# Mutating a minibinder against a bacterial periplasmic protein

The target is a putative periplasmic membrane protein from bacteria, possibly just one domain of it.

Target sequence: MRIPDELQAAIAAEPKARAMFEKLSAQNRFAPAFRTHTMKTEAGRKKKIETLVAMLKRGETIYPQRKK

The binder is an 87-residue helical miniprotein.

Starting binder: SVEEREDAVLEAVNDKASELFHEFFNKIEAVRKDEAALYAIKEEYLVKYKNVLKDYADKLTPSTIAESFSLFEDVLDSMIEAVIAAQ

Here is the predicted structure of the unmutated complex.
């Protein structure tokens, strides 16, 4: 599954989010991509992206994983 | 709009998908070197997701259902690829 371009750009624009994203397990990487891809409206996709970037900036993940 | 209503419904669907992704990933990690087992588990979870989508079939268009299923399968394939690559 390709990470959506808009999501990739939003992560890349935030150094903390980018660093956290690089540490993600497969399930923590592809589940957010899925949630973004499935939204039918641009507003829905933007909201999902904002939520994910905020989580990554806080060092949070959808599923448990090691933080290092 | 139809798309806005579908987005609201897809929030619930995606919560169910997230549960299935976690279960799936744990199962494939347990069998990681057995390709036949990996793809058998994939088929099991495609059936599970098809059943999830049936619960929302009155609230989603056929094209949204088909796209959601295709994206779900793409995630399962990506997770299998990651498990194989980690060997």
């Amino acid at each position: 599954m390709r990470i959506p371009d808009e999501l990739q750009a939003a992560i890349a624009a935030e150094p903390k989010a980018r660093a956290m994203f690089e540490k993600l397990s497969a399930q923590n990487r592809f589940a957010p991509a899925f949630r973004t891809h499935t939204m039918k409206t641009e507003a829905g996709r933007k909201k999902k992206i904002e939520t994910l970037v905020a989580m990554l900036k806080r060092g949070e993940t959808i599923y448990p994983q090691r933080k290092k | 709009s139809v798309e806005e209503r579908e987005d609201a419904v897809l929030e619930a669907v995606n919560d169910k998908a997230s549960e299935l992704f976690h279960e799936f990933f744990n199962k494939i990690e347990a069998v990681r070197k057995d390709e036949a087992a990996l793809y058998a588990i994939k088929e099991e979870y495609l059936v599970k997701y098809k059943n999830v989508l049936k619960d929302y079939a009155d609230k989603l268009t056929p094209s949204t259902i088909a796209e959601s299923f295709s994206l779900f399968e793409d995630v399962l394939d990506s997770m299998i690829e990651a498990v194989i690559a980690a060997q």

The site centers on the target's helical stretch from A26 to T38 and the M39–T41 loop after it, with M1, K48 and Y63 alongside. Binder helices 1 and 3 face this surface. All structures and binding changes here are computed, not measured. Each mutant is compared with the parent, meaning the best design so far.

## 1. E11R and T64N

E11R with T64N may render the binder less potent than the parent, the prediction suggests. On helix 1, E11 forms a salt bridge with target K48, whereas R11 only rests against target M39 and K48. Position 64 grazes target K40 either way. Charge reversal beside a lysine is the likely cost, though the mutations are not separated.

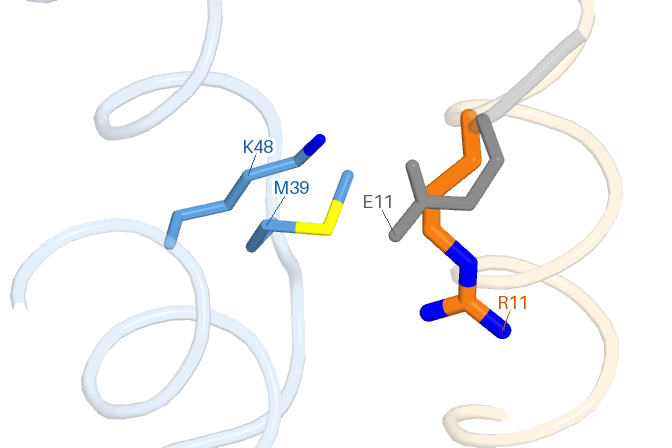
E11R near target M39 and K48, with the old side chain gray, the new one orange and target residues blue. Only one of the repeated predictions is pictured each time, with dashes for its possible hydrogen bonds; the discussion ignores those that don't recur across predictions.

## 2. L10Y and S18N

Seemingly, the L10Y/S18N mutant's predicted affinity is far lower than the parent's. L10 lies against target K40, but the bulkier tyrosine only skims that loop. N18 adds a hydrogen bond to target Y63 while giving up serine's bond to target R35. Either change could be responsible.

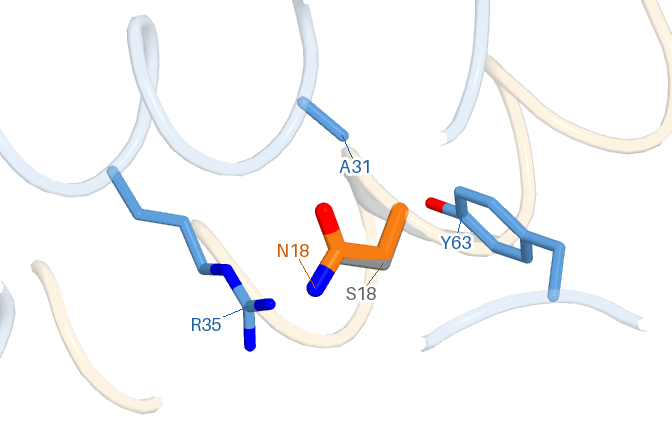
S18N with target A31, R35 and Y63.

## 3. D7Y

The predicted outcome for D7Y is a large loss. D7 nestles against the target's M39–T41 loop, hydrogen-bonding to the K40 and T41 backbone and the T41 side chain. Tyrosine keeps only the M39 contact. A carboxylate suits exposed backbone NH groups, and new salt bridges to target R35 apparently cannot replace it.

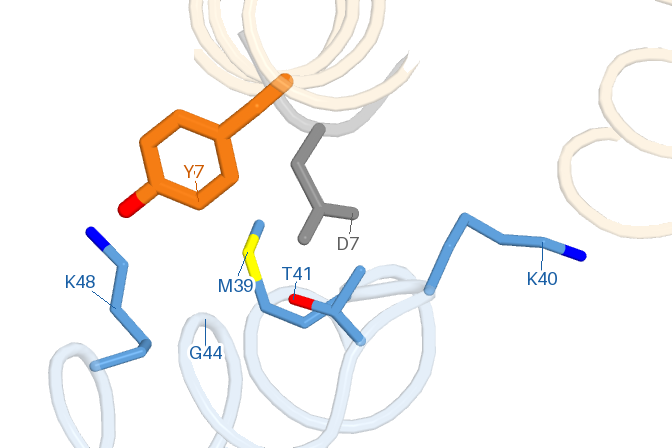
D7Y with target M39, K40, T41, G44 and K48.

## 4. K16P

When K16P is introduced, the modelled complex is weaker. Neither residue makes steady target contact, but proline probably distorts helix 1. Consistent with that, binder N14 loses its hydrogen bond to target T38, and binder F21 leaves target A31.

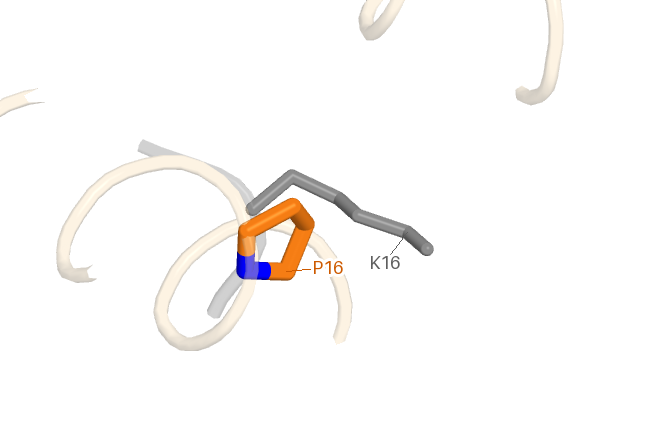
K16P, with no target residue close enough to draw.

## 5. V75A

If V75A is applied, binding is predicted to go up. On helix 3, valine touches target M1 and F34, while alanine touches only M1. Binder M79 now reaches target F30, so the smaller side chain may let the helix settle better. This mutant becomes the parent.

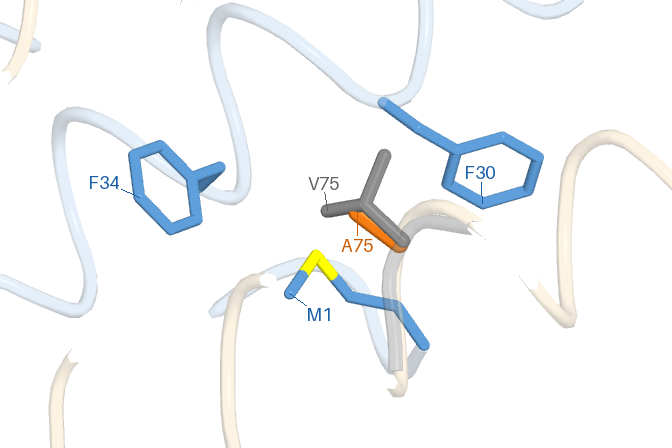
V75A with target M1, F30 and F34.

## 6. F25Y

Once F25Y is made, the computed interaction is essentially preserved. Both rings lie against target A26 and Q27, and the hydroxyl finds no new partner. The parent keeps F25.

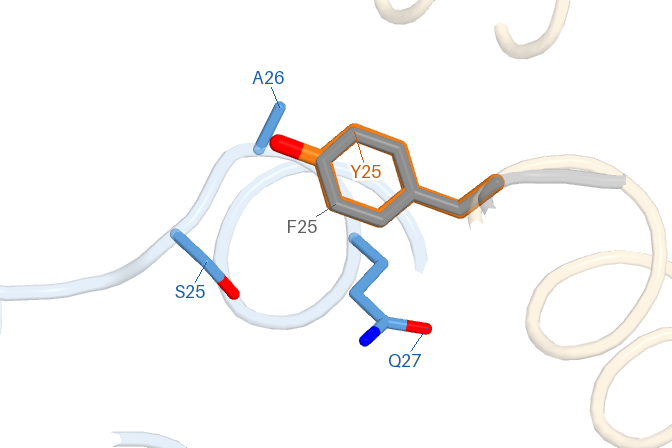
F25Y with target S25, A26 and Q27.

## 7. F21I

F21I may leave predicted potency about equal to the parent's. Isoleucine retains target A31 and trades target F34 for Y63. A branched hydrophobe seems an adequate substitute for the ring, but the parent keeps F21.

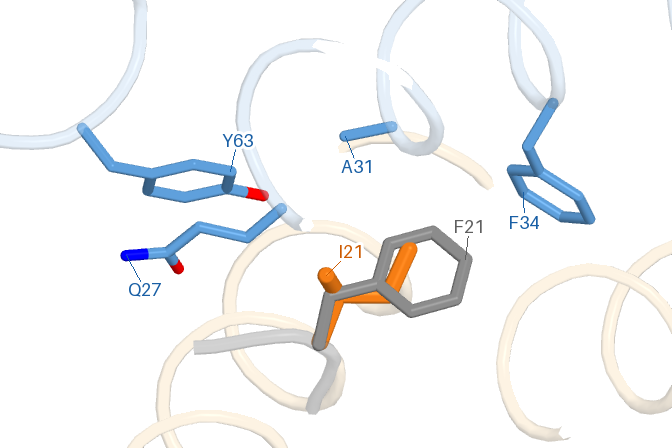
F21I with target Q27, A31, F34 and Y63.

## 8. D7E and A75E

The D7E/A75E mutant's computed affinity appears far lower. E7 retains aspartate's loop contacts. E75 extends beyond target M1 to F30 and F34, and binder F72 loses its contact with F34. A charge wedged among hydrophobic residues is the likelier culprit, although neither mutation is tested alone.

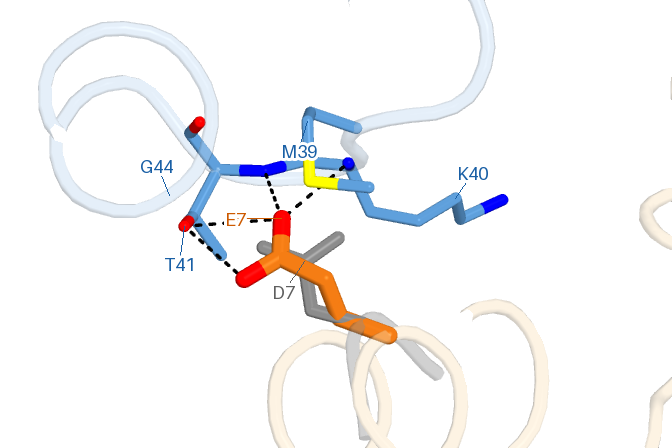
D7E with target M39, K40, T41 and G44.

## 9. M79Q

For M79Q, the modelled outcome is a large loss. Methionine sits against target Q27 and F30, whereas glutamine only brushes target A26. Binder F21 also comes away from target A31 and F34. The side chains are similar in length, so methionine's nonpolar character is probably what matters.

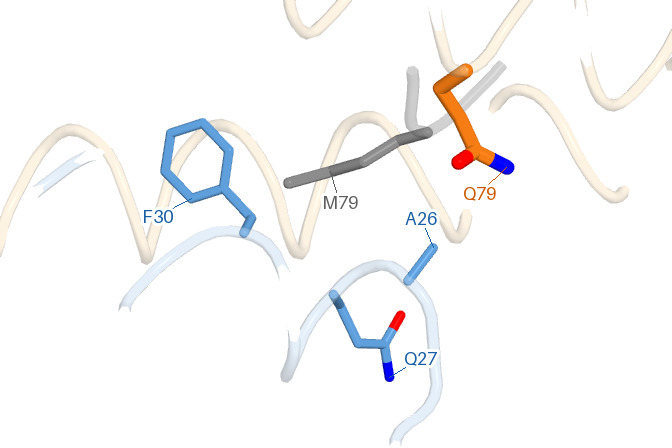
M79Q with target A26, Q27 and F30.

## 10. A17Y

With A17Y, the predicted complex is much weaker. Both residues touch target F34, but binder F21 shifts from target A31 and F34 to Q27 and F30. The large ring appears to crowd its neighbor one helical turn away.

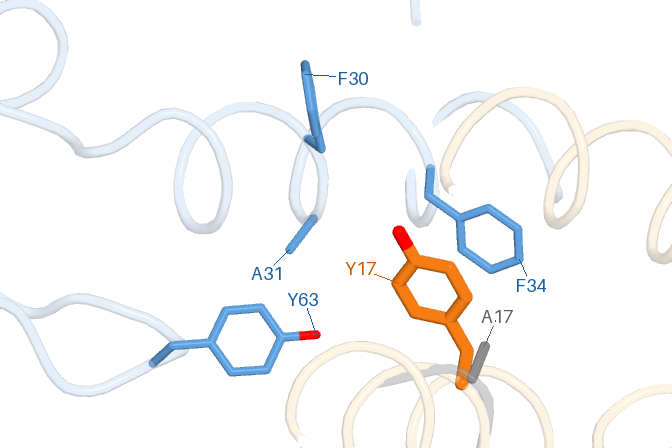
A17Y with target F30, A31, F34 and Y63.

## 11. D74G and A75V

If D74G and A75V are applied together, binding is expected to go down. Glycine loses D74's hydrogen bond to the target M1 backbone and is a poor helix former. Valine regains target F34, while binder M79 loses target F30. That reverses the earlier V75A change, so glycine need not be the cause.

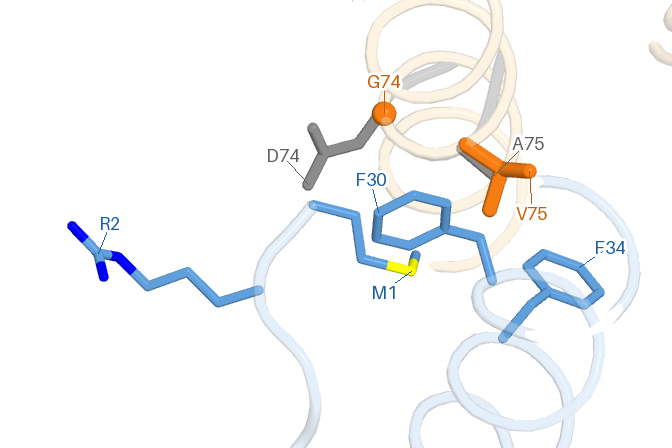
A75V and D74G with target M1, R2, F30 and F34.

## 12. D7W

Once D7W is made, the predicted interaction is badly undermined. The mutant yields no reliable bound structure, so its contacts are unknown. Like tyrosine, tryptophan presumably cannot reproduce aspartate's hydrogen bonds to the target loop.

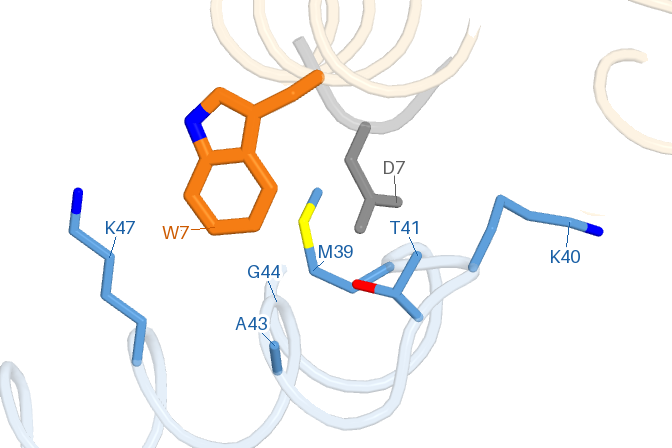
D7W laid onto the parent's pose, with target M39, K40, T41, A43, G44 and K47.

## 13. A17M

A17M may make the binder less potent, according to the prediction. Methionine still touches target F34, but binder M79 loses target F30. Even a flexible hydrophobe seems too large for alanine's spot.

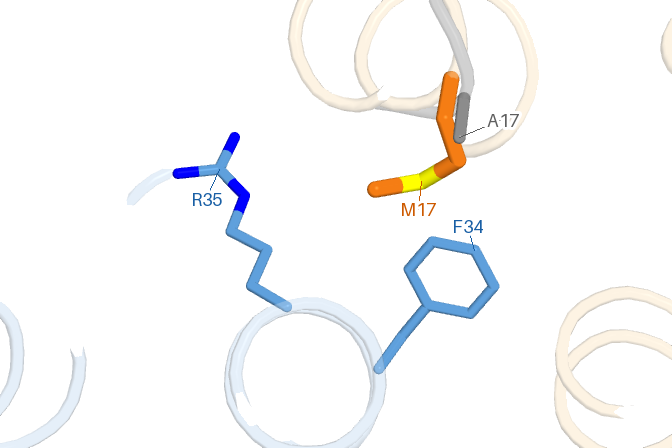
A17M with target F34 and R35.

## 14. L38M and K59G

The L38M/K59G mutant's modelled affinity comes out higher than the parent's. Both positions are on binder helix 2, and neither has steady target contact before or after. The contacts do not explain the gain, nor can it be assigned to one mutation. Both carry forward in the new parent.

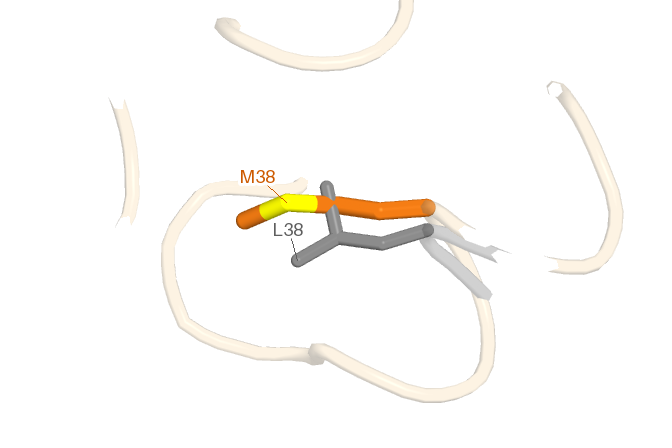
L38M, with no target residue close enough to draw.

## 15. A17E

The computed outcome for A17E is a loss. Glutamate keeps target F34 and adds a salt bridge to target R35, but binder N14 loses its bond to target T38 and binder M79 leaves target F30. As with tyrosine and methionine, extra bulk is the plausible problem.

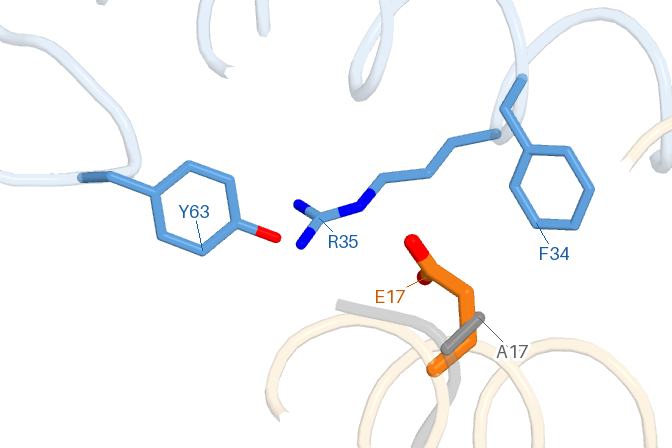
A17E with target F34, R35 and Y63.

## 16. E11V and F21Y

When E11V and F21Y are introduced, the modelled complex is far weaker. Valine cannot form E11's salt bridge with target K48. Y21 moves from target A31 and F34 to Q27, F30 and Y63, and binder M79 loses F30. The lost charge pair and the shifted packing could both contribute.

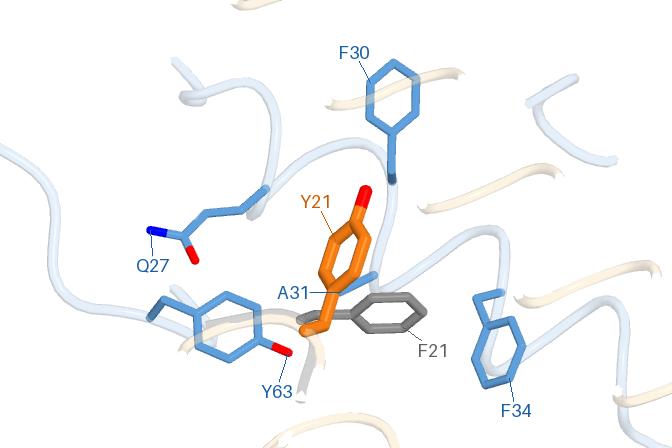
F21Y with target Q27, F30, A31, F34 and Y63.

## 17. E3A

If E3A is applied, predicted binding stays about flat. E3 leans on target K40 without a salt bridge, and alanine just grazes K40 and T41. This peripheral contact seems dispensable, though the parent keeps E3.

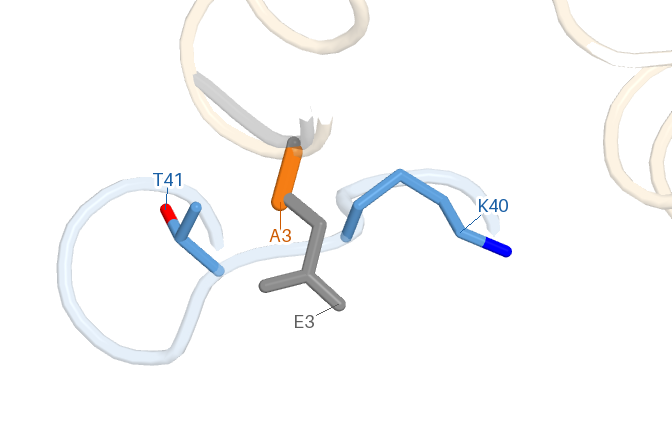
E3A with target K40 and T41.

## 18. D74Q

Once D74Q is made, the computed interaction is roughly preserved. Glutamine stays against target M1 without aspartate's bond to its backbone, suggesting that bond adds little. The parent is unchanged.

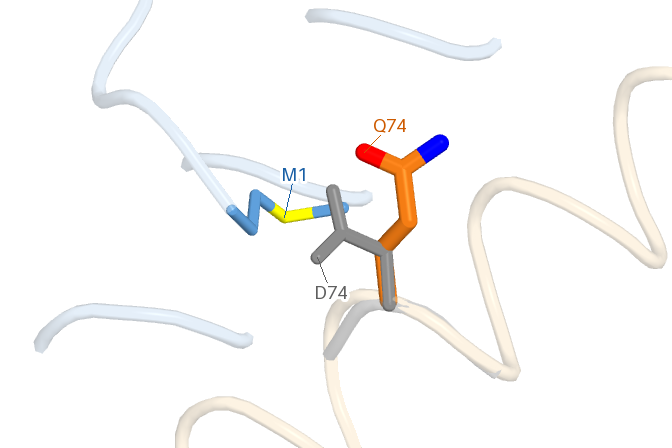
D74Q with target M1.

## 19. A75V

A75V may render the binder less potent than the parent in the model. Valine again adds target F34 to its M1 contact, and binder M79 again loses target F30. Tested alone, this reversal supports a preference for alanine and could account for the D74G/A75V result.

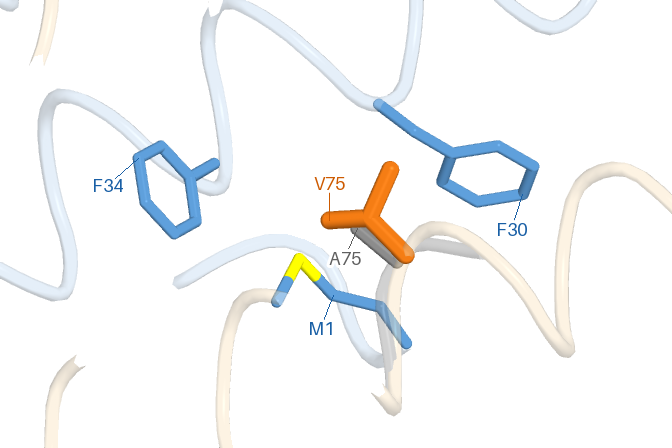
A75V with target M1, F30 and F34.

## What this target wants

The best design carries L38M, K59G and V75A. It is predicted to bind far better than the start, with a confidently modelled interface.

Final binder: SVEEREDAVLEAVNDKASELFHEFFNKIEAVRKDEAAMYAIKEEYLVKYKNVLKDYADGLTPSTIAESFSLFEDALDSMIEAVIAAQ

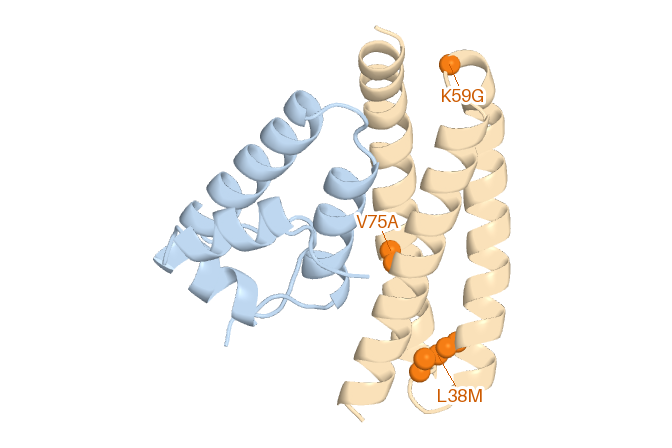
The final complex, with the target pale blue, the binder pale orange and the changed side chains as orange spheres.

At the target's M39–T41 loop, the predictions favor aspartate at binder position 7 and strongly disfavor aromatics. E11, paired with target K48, and L10 and S18 also look worth keeping, though their evidence comes only from double mutants.

Around target F30 and F34, the predictions favor alanine at binder positions 17 and 75, methionine at 79, and a hydrophobe such as phenylalanine or isoleucine at 21. Binder N14, H22, E67, L71, F72 and S78 also contact the target but are untested. Positions 3, 25 and 74 tolerate some change, and the helix 2 pair helps for reasons that remain unclear.

The main things to avoid are extra bulk at 17 or 75, a polar replacement at 79, and proline within helix 1. An added contact, even a salt bridge, can come with weaker predicted binding when the surrounding packing shifts.